Side-chain preferences of a minibinder against a YbjN domain-containing protein

A tryptophan, set in a helix near aspartates, an arginine and a valine, was the most distinctive residue of the target site. The target was a YbjN domain-containing protein from Rhodobacterales, possibly a single domain of it. All structures and binding effects described here were inferred by computation, and none was observed experimentally.

Target sequence: MNINLGIVGAMSAAVLMGTASLAEVTASNASTILDALHEYGYTGTMEKDSDGDPKIASKVSKTDFDVYFYGCTENTNCKSVIFKAGYNLKNGISALKINEWNRNKRFSRAYIDDESDPFLEMDVNLDYDGVGSENFQDTLDWWRVSVENFEDFIDW

Starting minibinder, 68 residues: NEEAKLRRLLNRKISALLWKLAQESSDPEERRRLTAAAEAIVDENMEEEAEARRAGEDGGDDDDDDRQ

Co-folded model of the target and the binder:
């Protein structure tokens, strides 16, 4: 990693070479979501869920998360995604505290499982024409903020 | 500051390129090395961005008014 490159001139050339825009982000083509994650500074590994549908593994802040694809036809051509994170919390968290989150926060929902471990989710409609890349970048930033706030909320 | 913001932007572009190169490589060992390099850059860059947000330095592209 070269910190002192003096790269303004080199960056200008590289920026021009790298200005090809991302395609529209749609769930019908799972690679557009993976490519957007990579373009906007996230990790991402394409996987398959237990039904054979696409799934992307990623992380942000102190949280590992998955992007699950829904509304798929024969494991492809999906319609929407859910960003999902689960937390193994030693003492769990109460349903009342989870309700406090859901009353006060936008663009996410939380719940607990039978062991009182919390989960955070964000649904994104990416059917038909999907969304533009800058719109999706803003959605990723909503997810990051939600994750960071949830980490603090549950003392993660 | 402006130099740190530019460096973080450049690192984002470099990691994106490394992901693309990994996707295009037919050599499993090369894919592993490129992926690891991309992940390392992303991890470091995310930490620097988080520090900048805590310090109030990186507010140019953040619409947090709407996200509270």
């Amino acid at each position: 990693m070269n910190i002192n490159l003096g790269i303004v001139g080199a960056m200008s050339a590289a920026v021009l070479m790298g200005t090809a825009s991302l395609a529209e982000v749609t769930a019908s083509n799972a690679s557009t979501i993976l490519d957007a994650l990579h373009e906007y500074g996230y990790t991402g590994t394409m996987e398959k869920d237990s039904d054979g549908d696409p799934k992307i593994a990623s992380k942000v802040s102190k949280t590992d998360f998955d992007v699950y694809f829904y509304g798929c036809t024969e494991n492809t051509n999906c319609k929407s995604v859910i960003f999902k994170a689960g937390y193994n919390l030693k003492n769990g968290i109460s349903a009342l505290k989870i309700n406090e989150w859901n009353r006060n926060k936008r663009f996410s929902r939380a719940y607990i499982d039978d062991e009182s471990d919390p989960f955070l989710e964000m649904d994104v409609n990416l059917d038909y024409d999907g969304v533009g890349s800058e719109n999706f970048q803003d959605t990723l930033d909503w997810w990051r903020v939600s994750v960071e706030n949830f980490e603090d909320f549950i003392d993660w | 500051n402006e130099e740190a913001k530019l460096r973080r932007l450049l690192n984002r572009k470099i990691s994106a390129l490394l992901w693309k190169l990994a996707q295009e490589s037919s050599d499993p060992e090369e894919r592993r090395r490129l992926t690891a390099a991309a992940e390392a850059i992303v991890d470091e860059n995310m930490e620097e961005e988080a520090e900048a947000r805590r310090a109030g330095e990186d507010g140019g592209d953040d619409d947090d008014d709407d996200r509270q």

In the starting model, two binder helices lay across the target from Asp35 to Thr43, the second also reaching its Lys59, Val60, Arg144 and Glu148. An aspartate-rich binder tail ran beside the target helix bearing that tryptophan, Trp142. Each round edited the running best, initially this design, and was judged against it.

1. The first round put leucine in place of Ala16, a residue of the binder's first helix that only grazed target His38 and Glu39. The predicted effect was strongly negative, and alanine stayed. Leucine rested against both residues, but binder Val42 lost contact with target Gly41. The added bulk may have disturbed the seating of the helices, although the contacts do not explain so large a penalty.

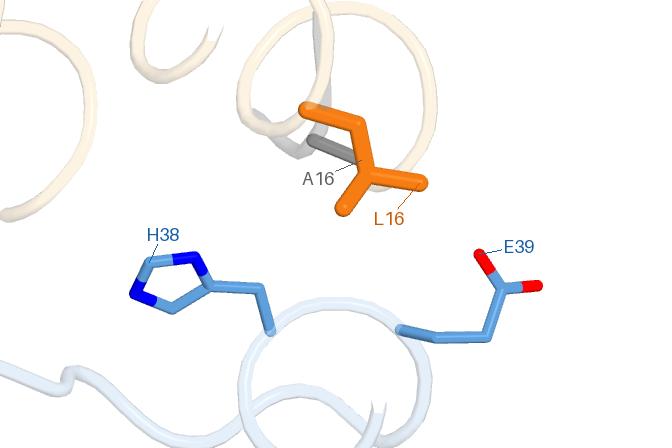
Leucine in place of Ala16 beside target His38 and Glu39, with the old side chain gray, the new one orange and target residues blue. The close-ups each come from a single predicted structure, whose polar contacts are dashed; the text follows the consensus of the predictions, so the two can differ.

2. Glutamine was tried in place of Asp65, a tail residue without a lasting partner on the target. The calculation favored the edit, and it was carried forward. Glutamine found no steady partner either, and binder Arg67 lost a hydrogen bond to the backbone of target Asp138. The contacts offer no explanation, though a less negative tail might sit more easily beside an acidic helix.

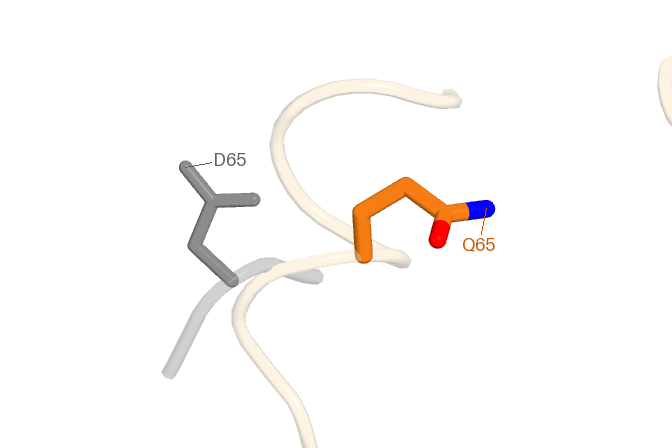
Glutamine in place of Asp65, with no target residue near enough to be drawn.

3. Arginine in place of Asp63 altered another tail residue that lacked a steady contact. The predicted effect was positive, making this the running best. Arginine formed salt bridges with target Asp138 and Asp141 and lay against Trp142 and Val145, while binder Asp61 paired with target Arg144. It probably suited this patch because its charged tip complemented the aspartates while its long stem covered the nonpolar surface beside them.

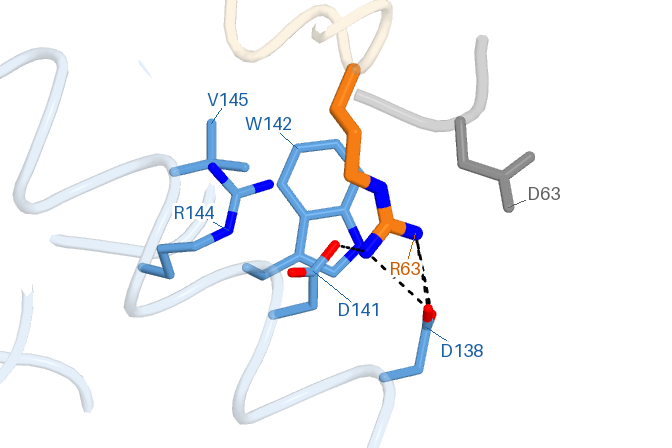
Arginine in place of Asp63 near target Asp138, Asp141, Trp142 and Val145, with the old binder laid onto the new pose.

4. This round combined glutamate in place of Asp43, isoleucine in place of Arg63 and arginine in place of Gln65. Asp43, in the second helix, had paired with target Lys59, and Arg63 with the target aspartates. Gln65 had by now settled against target Trp101 and Lys105, hydrogen bonding to Ser146, Asn149 and the Arg106 backbone. The set was disfavored by the calculation and dropped. The pose shifted, Glu43 scarcely reached Lys59, and Ile63 had no stable contact. Arg65 took over the aspartates, which apparently did not repay the loss of the glutamine's hydrogen bonds.

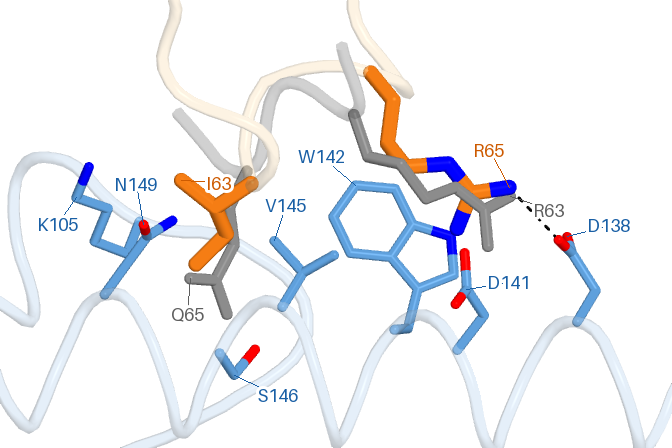
Arginine in place of Gln65 and isoleucine in place of Arg63 near target Asp138, Asp141 and Trp142, with the old binder laid onto the new pose.

5. Glutamine went in place of Arg53, a second-helix residue that lay along target Arg144, despite their like charge, and formed a salt bridge with Glu148. The calculation strongly disfavored the edit, so arginine remained. Glutamine merely brushed Glu148, suggesting that the salt bridge and the long side chain had outweighed any repulsion from Arg144.

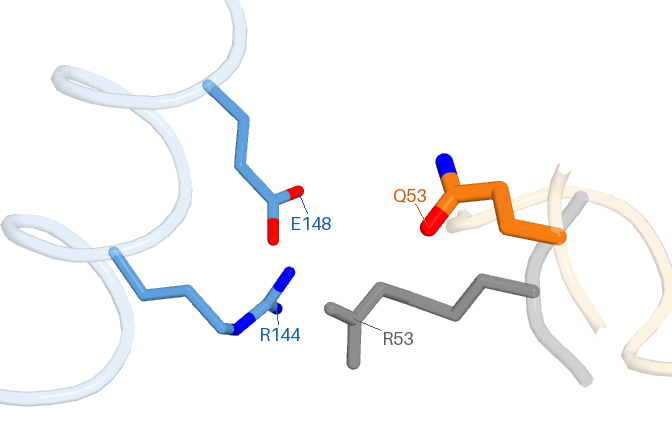
Glutamine in place of Arg53, beside target Arg144 and Glu148.

6. Glutamate in place of Arg12 came with methionine in place of Asp64 and asparagine in place of Gln65. Arg12, in the first helix, had touched target Tyr40 and Gly41, while the Asp64 backbone and Gln65 had both hydrogen bonded to target Arg106. A large negative effect was predicted, and nothing was kept. The variant could not be placed reliably on the target, leaving the responsible edit unknown.

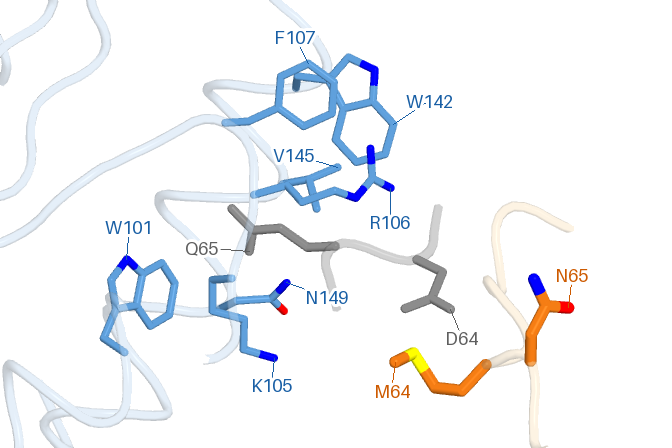
Asparagine in place of Gln65 and methionine in place of Asp64, laid onto the earlier pose near target Trp101, Arg106 and Trp142.

7. The next variant had isoleucine in place of Val42, tryptophan in place of Arg53 and phenylalanine in place of Arg63. Val42, in the second helix, had covered target Gly41, Tyr42 and Thr43, and both arginines had paired with target carboxylates. It was strongly disfavored by the calculation and set aside. Isoleucine kept valine's partners, Trp53 leaned on target Arg144 and Val145, and Phe63 covered the Trp142 patch. Both arginines' salt bridges were gone, as was that of binder Asp61, so nonpolar contact seemed a poor substitute for charge pairing.

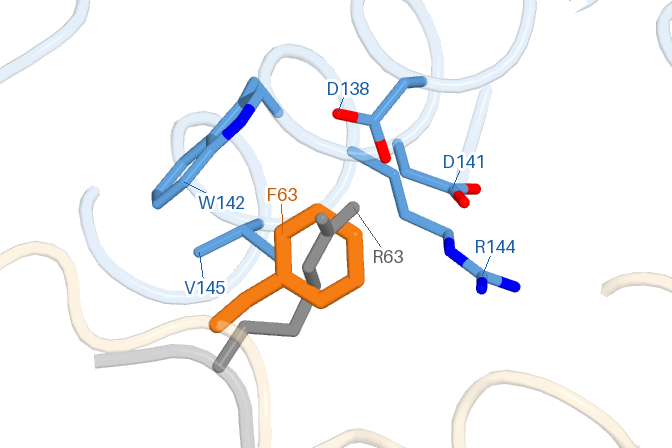
Phenylalanine in place of Arg63, among target Asp138, Asp141, Trp142 and Val145.

8. Lysine in place of Arg12, phenylalanine in place of Trp19 and glutamine in place of Met46 were tried together. In the first helix, Arg12 had met target Tyr40 and Gly41, and Trp19 target His38 and Thr43; in the second, Met46 had met target Tyr42 and Val60. The combination was favored by the calculation and became the running best. Lys12 still touched Gly41, Phe19 kept the tryptophan's partners, and Gln46 stayed against Val60 while hydrogen bonding to the Gly41 backbone. That bond may have helped, but no edit was tested alone.

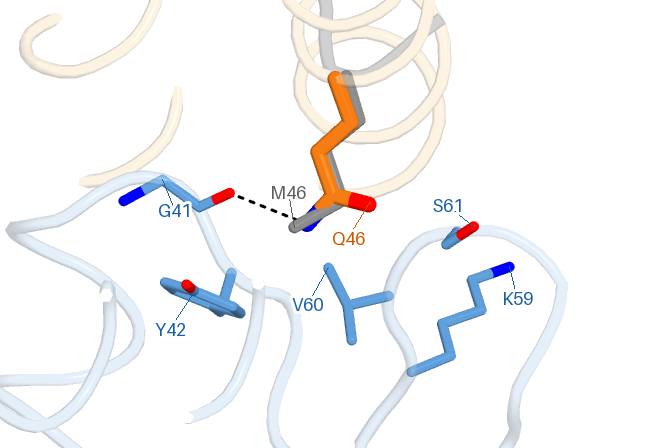
Glutamine in place of Met46, near target Gly41, Tyr42 and Val60.

9. Asparagine in place of Phe19 was joined by threonine in place of both Val42 and Arg67. Phe19 and Val42 had shared target Thr43, while Arg67 had run along target Asn104, Lys105 and Arg106. The predicted effect was strongly negative, and the running best stood. Thr67 preserved the arginine's contacts, including a backbone hydrogen bond, but Asn19 lost target Thr43 and Thr42 lost target Gly41. The helix edits were therefore the likelier cause.

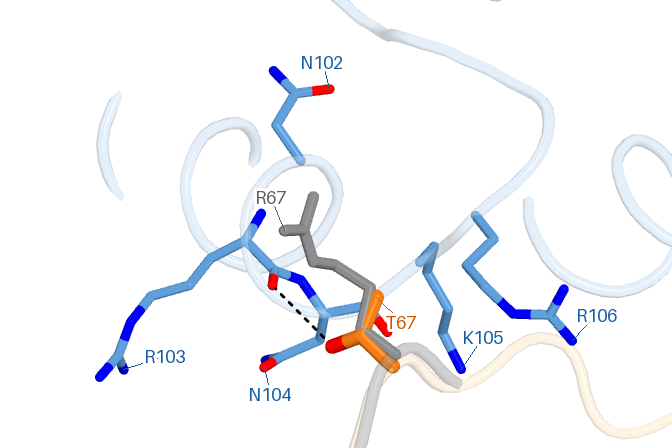
Threonine in place of Arg67, alongside target Asn104, Lys105 and Arg106.

10. Asparagine in place of Phe19 was then tried alone, removing the ring that lay on target His38 and Thr43. The calculation strongly disfavored it, and phenylalanine stayed. No dependable pose emerged, but the result suggested that a small polar side chain could not replace the ring, and that this edit could have sufficed for the previous round's loss.

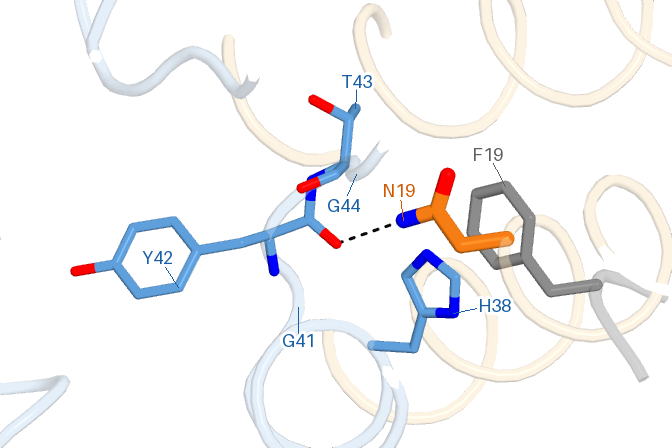
Asparagine in place of Phe19, near target His38, Tyr42 and Thr43.

11. This round set isoleucine in place of Gln46, methionine in place of Arg53 and lysine in place of Asp66. The old residues had bonded, respectively, to the target's Gly41 backbone, Glu148 and Lys105. With a large negative predicted effect, the edits were discarded. In a shifted pose, Ile46 touched target Tyr42, Lys59 and Val60, Met53 touched Glu148, and Lys66 had no steady partner. Each edit had removed a polar interaction, and Lys66 may also have been repelled by target Lys105 and Arg106.

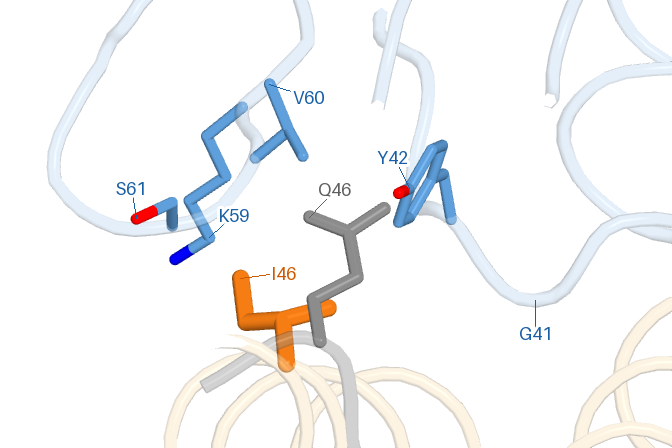
Isoleucine in place of Gln46 near target Tyr42, Lys59 and Val60, with the old binder laid onto the new pose.

12. Tyrosine in place of Phe19 added a hydroxyl to the ring resting on target His38 and Thr43. The predicted effect was about neutral, and phenylalanine was retained. Tyrosine met the same residues without a new hydrogen bond, which suggested that the ring supplied the useful contact.

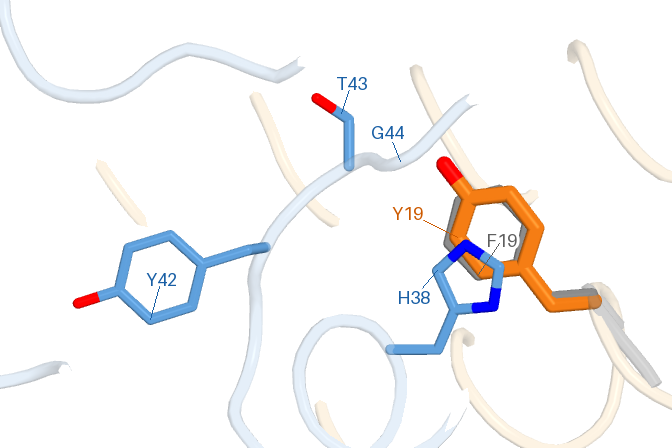
Tyrosine in place of Phe19, beside target His38 and Thr43.

13. Phenylalanine in place of Val42 accompanied aspartate in place of both Arg63 and Gln65. Val42 had covered target Gly41 to Thr43, and both tail residues had adjoined target Trp142 while bonding to nearby polar groups. The variant was heavily disfavored by the calculation and went no further. Its placement was too uncertain to yield contacts. Restoring negative charge near target Asp138 and Asp141 was a plausible cause, as was crowding by the new ring.

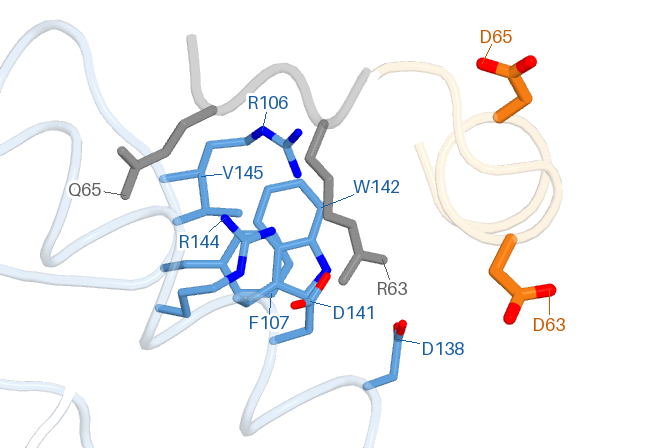
Aspartate in place of both Gln65 and Arg63, laid onto the earlier pose near target Arg106, Asp138, Asp141 and Trp142.

14. Glutamine in place of Phe19, alanine in place of Val42 and aspartate in place of Gln65 followed. The first two positions had flanked target Thr43, and Gln65 had linked target Arg106 with Ser146 and Asn149. The predicted effect was large and negative, leaving the running best unchanged. Again the model gave no trustworthy pose. Loss of the ring would fit earlier rounds, but its share could not be separated.

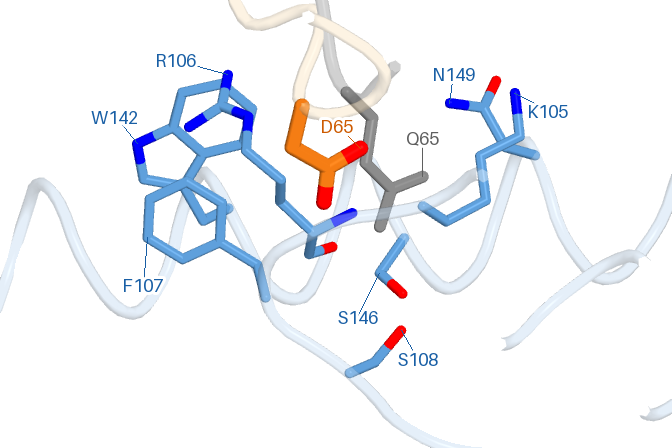
Aspartate in place of Gln65, laid onto the earlier pose near target Arg106, Ser146 and Asn149.

15. Tyrosine was put in place of both Ala16 and Arg53, with leucine in place of Gln46. Ala16 had sat near target His38 and Glu39, Gln46 had bonded to target Gly41, and Arg53 to target Glu148. The calculation disfavored the set, which was not kept. Tyr16 hydrogen bonded to target Asp35, Tyr53 did so to target Asn149, and Leu46 lay against target Tyr42 and Val60. These gains, and new salt bridges from binder Arg54, apparently failed to offset the lost bonds of Gln46, Arg53 and Asp61 and the separation of Phe19 from target Thr43.

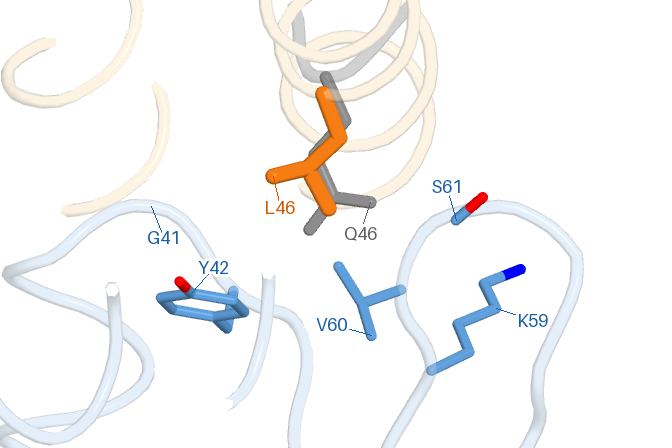
Leucine in place of Gln46, near target Gly41, Tyr42 and Val60.

16. Glutamate in place of Arg53 reversed the charge of the residue that adjoined target Arg144 and paired with Glu148. A negative effect was predicted, and arginine stayed. Glutamate formed a salt bridge with Arg144 but lay close to the like-charged Glu148. Retaining a charge pair may explain why the penalty was milder than glutamine's, although those edits were made on different designs.

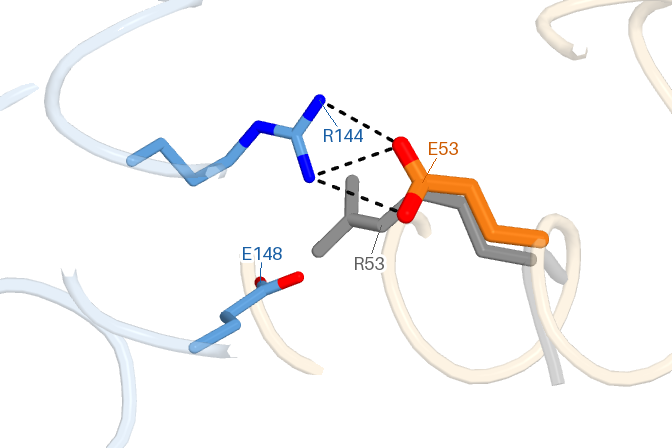
Glutamate in place of Arg53, beside target Arg144 and Glu148.

17. Glutamate in place of Asp61 lengthened a tail residue that paired with target Arg144 near Glu148. The calculation showed no clear preference, so aspartate remained. Glu61 had no steady contact, and binder Asp62 took over the salt bridge. The tail seemed able to supply this charge from either position.

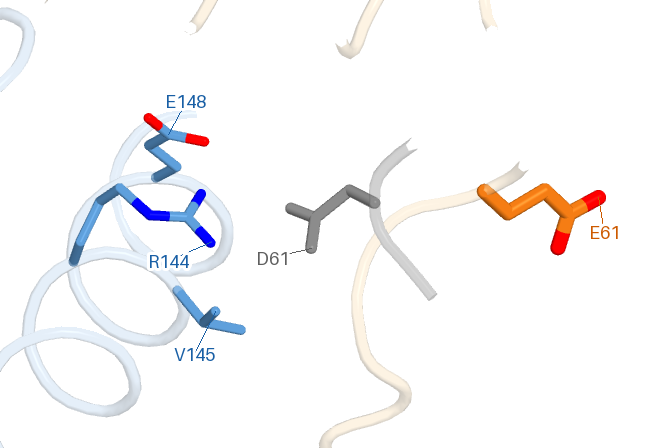
Glutamate in place of Asp61, near target Arg144, Val145 and Glu148.

18. Leucine in place of Phe19 exchanged the ring on target His38 and Thr43 for a branched aliphatic side chain. The edit was strongly disfavored by the calculation and was not adopted. Leucine touched His38 but not Thr43, as asparagine had in round 9. Hydrophobicity alone seemed insufficient, and spanning both residues probably required a broad aromatic face.

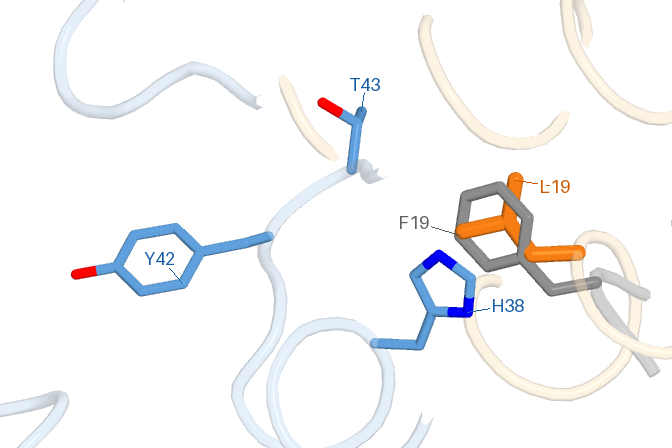
Leucine in place of Phe19, beside target His38, Tyr42 and Thr43.

The best design overall came from round 8. It differed from the start by carrying Lys12, Phe19, Gln46, Arg63 and Gln65, was strongly favored over it by the calculation, and had a confidently predicted interface.

Final sequence: NEEAKLRRLLNKKISALLFKLAQESSDPEERRRLTAAAEAIVDENQEEEAEARRAGEDGGDDRDQDRQ

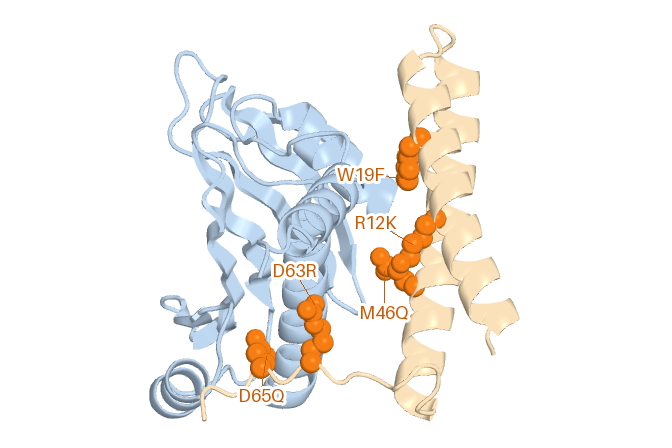
The final complex, with the target pale blue, the binder pale orange and side chains that differ from the start as orange spheres.

On the binder's helices, the predictions favored an aromatic ring at position 19, spanning target His38 and Thr43, and arginine at 53, paired with target Glu148. They were also consistent with valine at 42 over target Gly41 to Thr43, glutamine at 46 bonded to the target backbone, and salt bridges from Lys20 to target Asp35 and from Asp43 to target Lys59, though none of these was tested singly.

In the tail, the predictions favored arginine at 63, meeting target Asp138, Asp141 and Trp142, and glutamine at 65, which came to link the target's Arg106 backbone with Ser146 and Asn149. Acidic residues still found partners where the target was basic, Asp61 at Arg144 and Asp66 at Lys105. The calculation argued against aspartate at 63 or 65, leucine at 16, leucine or asparagine at 19, and any of the tested replacements for Arg53. Overall, it preferred an aromatic anchor with locally matched charges and hydrogen bonds, and disfavored variants that traded the arginine salt bridges for nonpolar contact.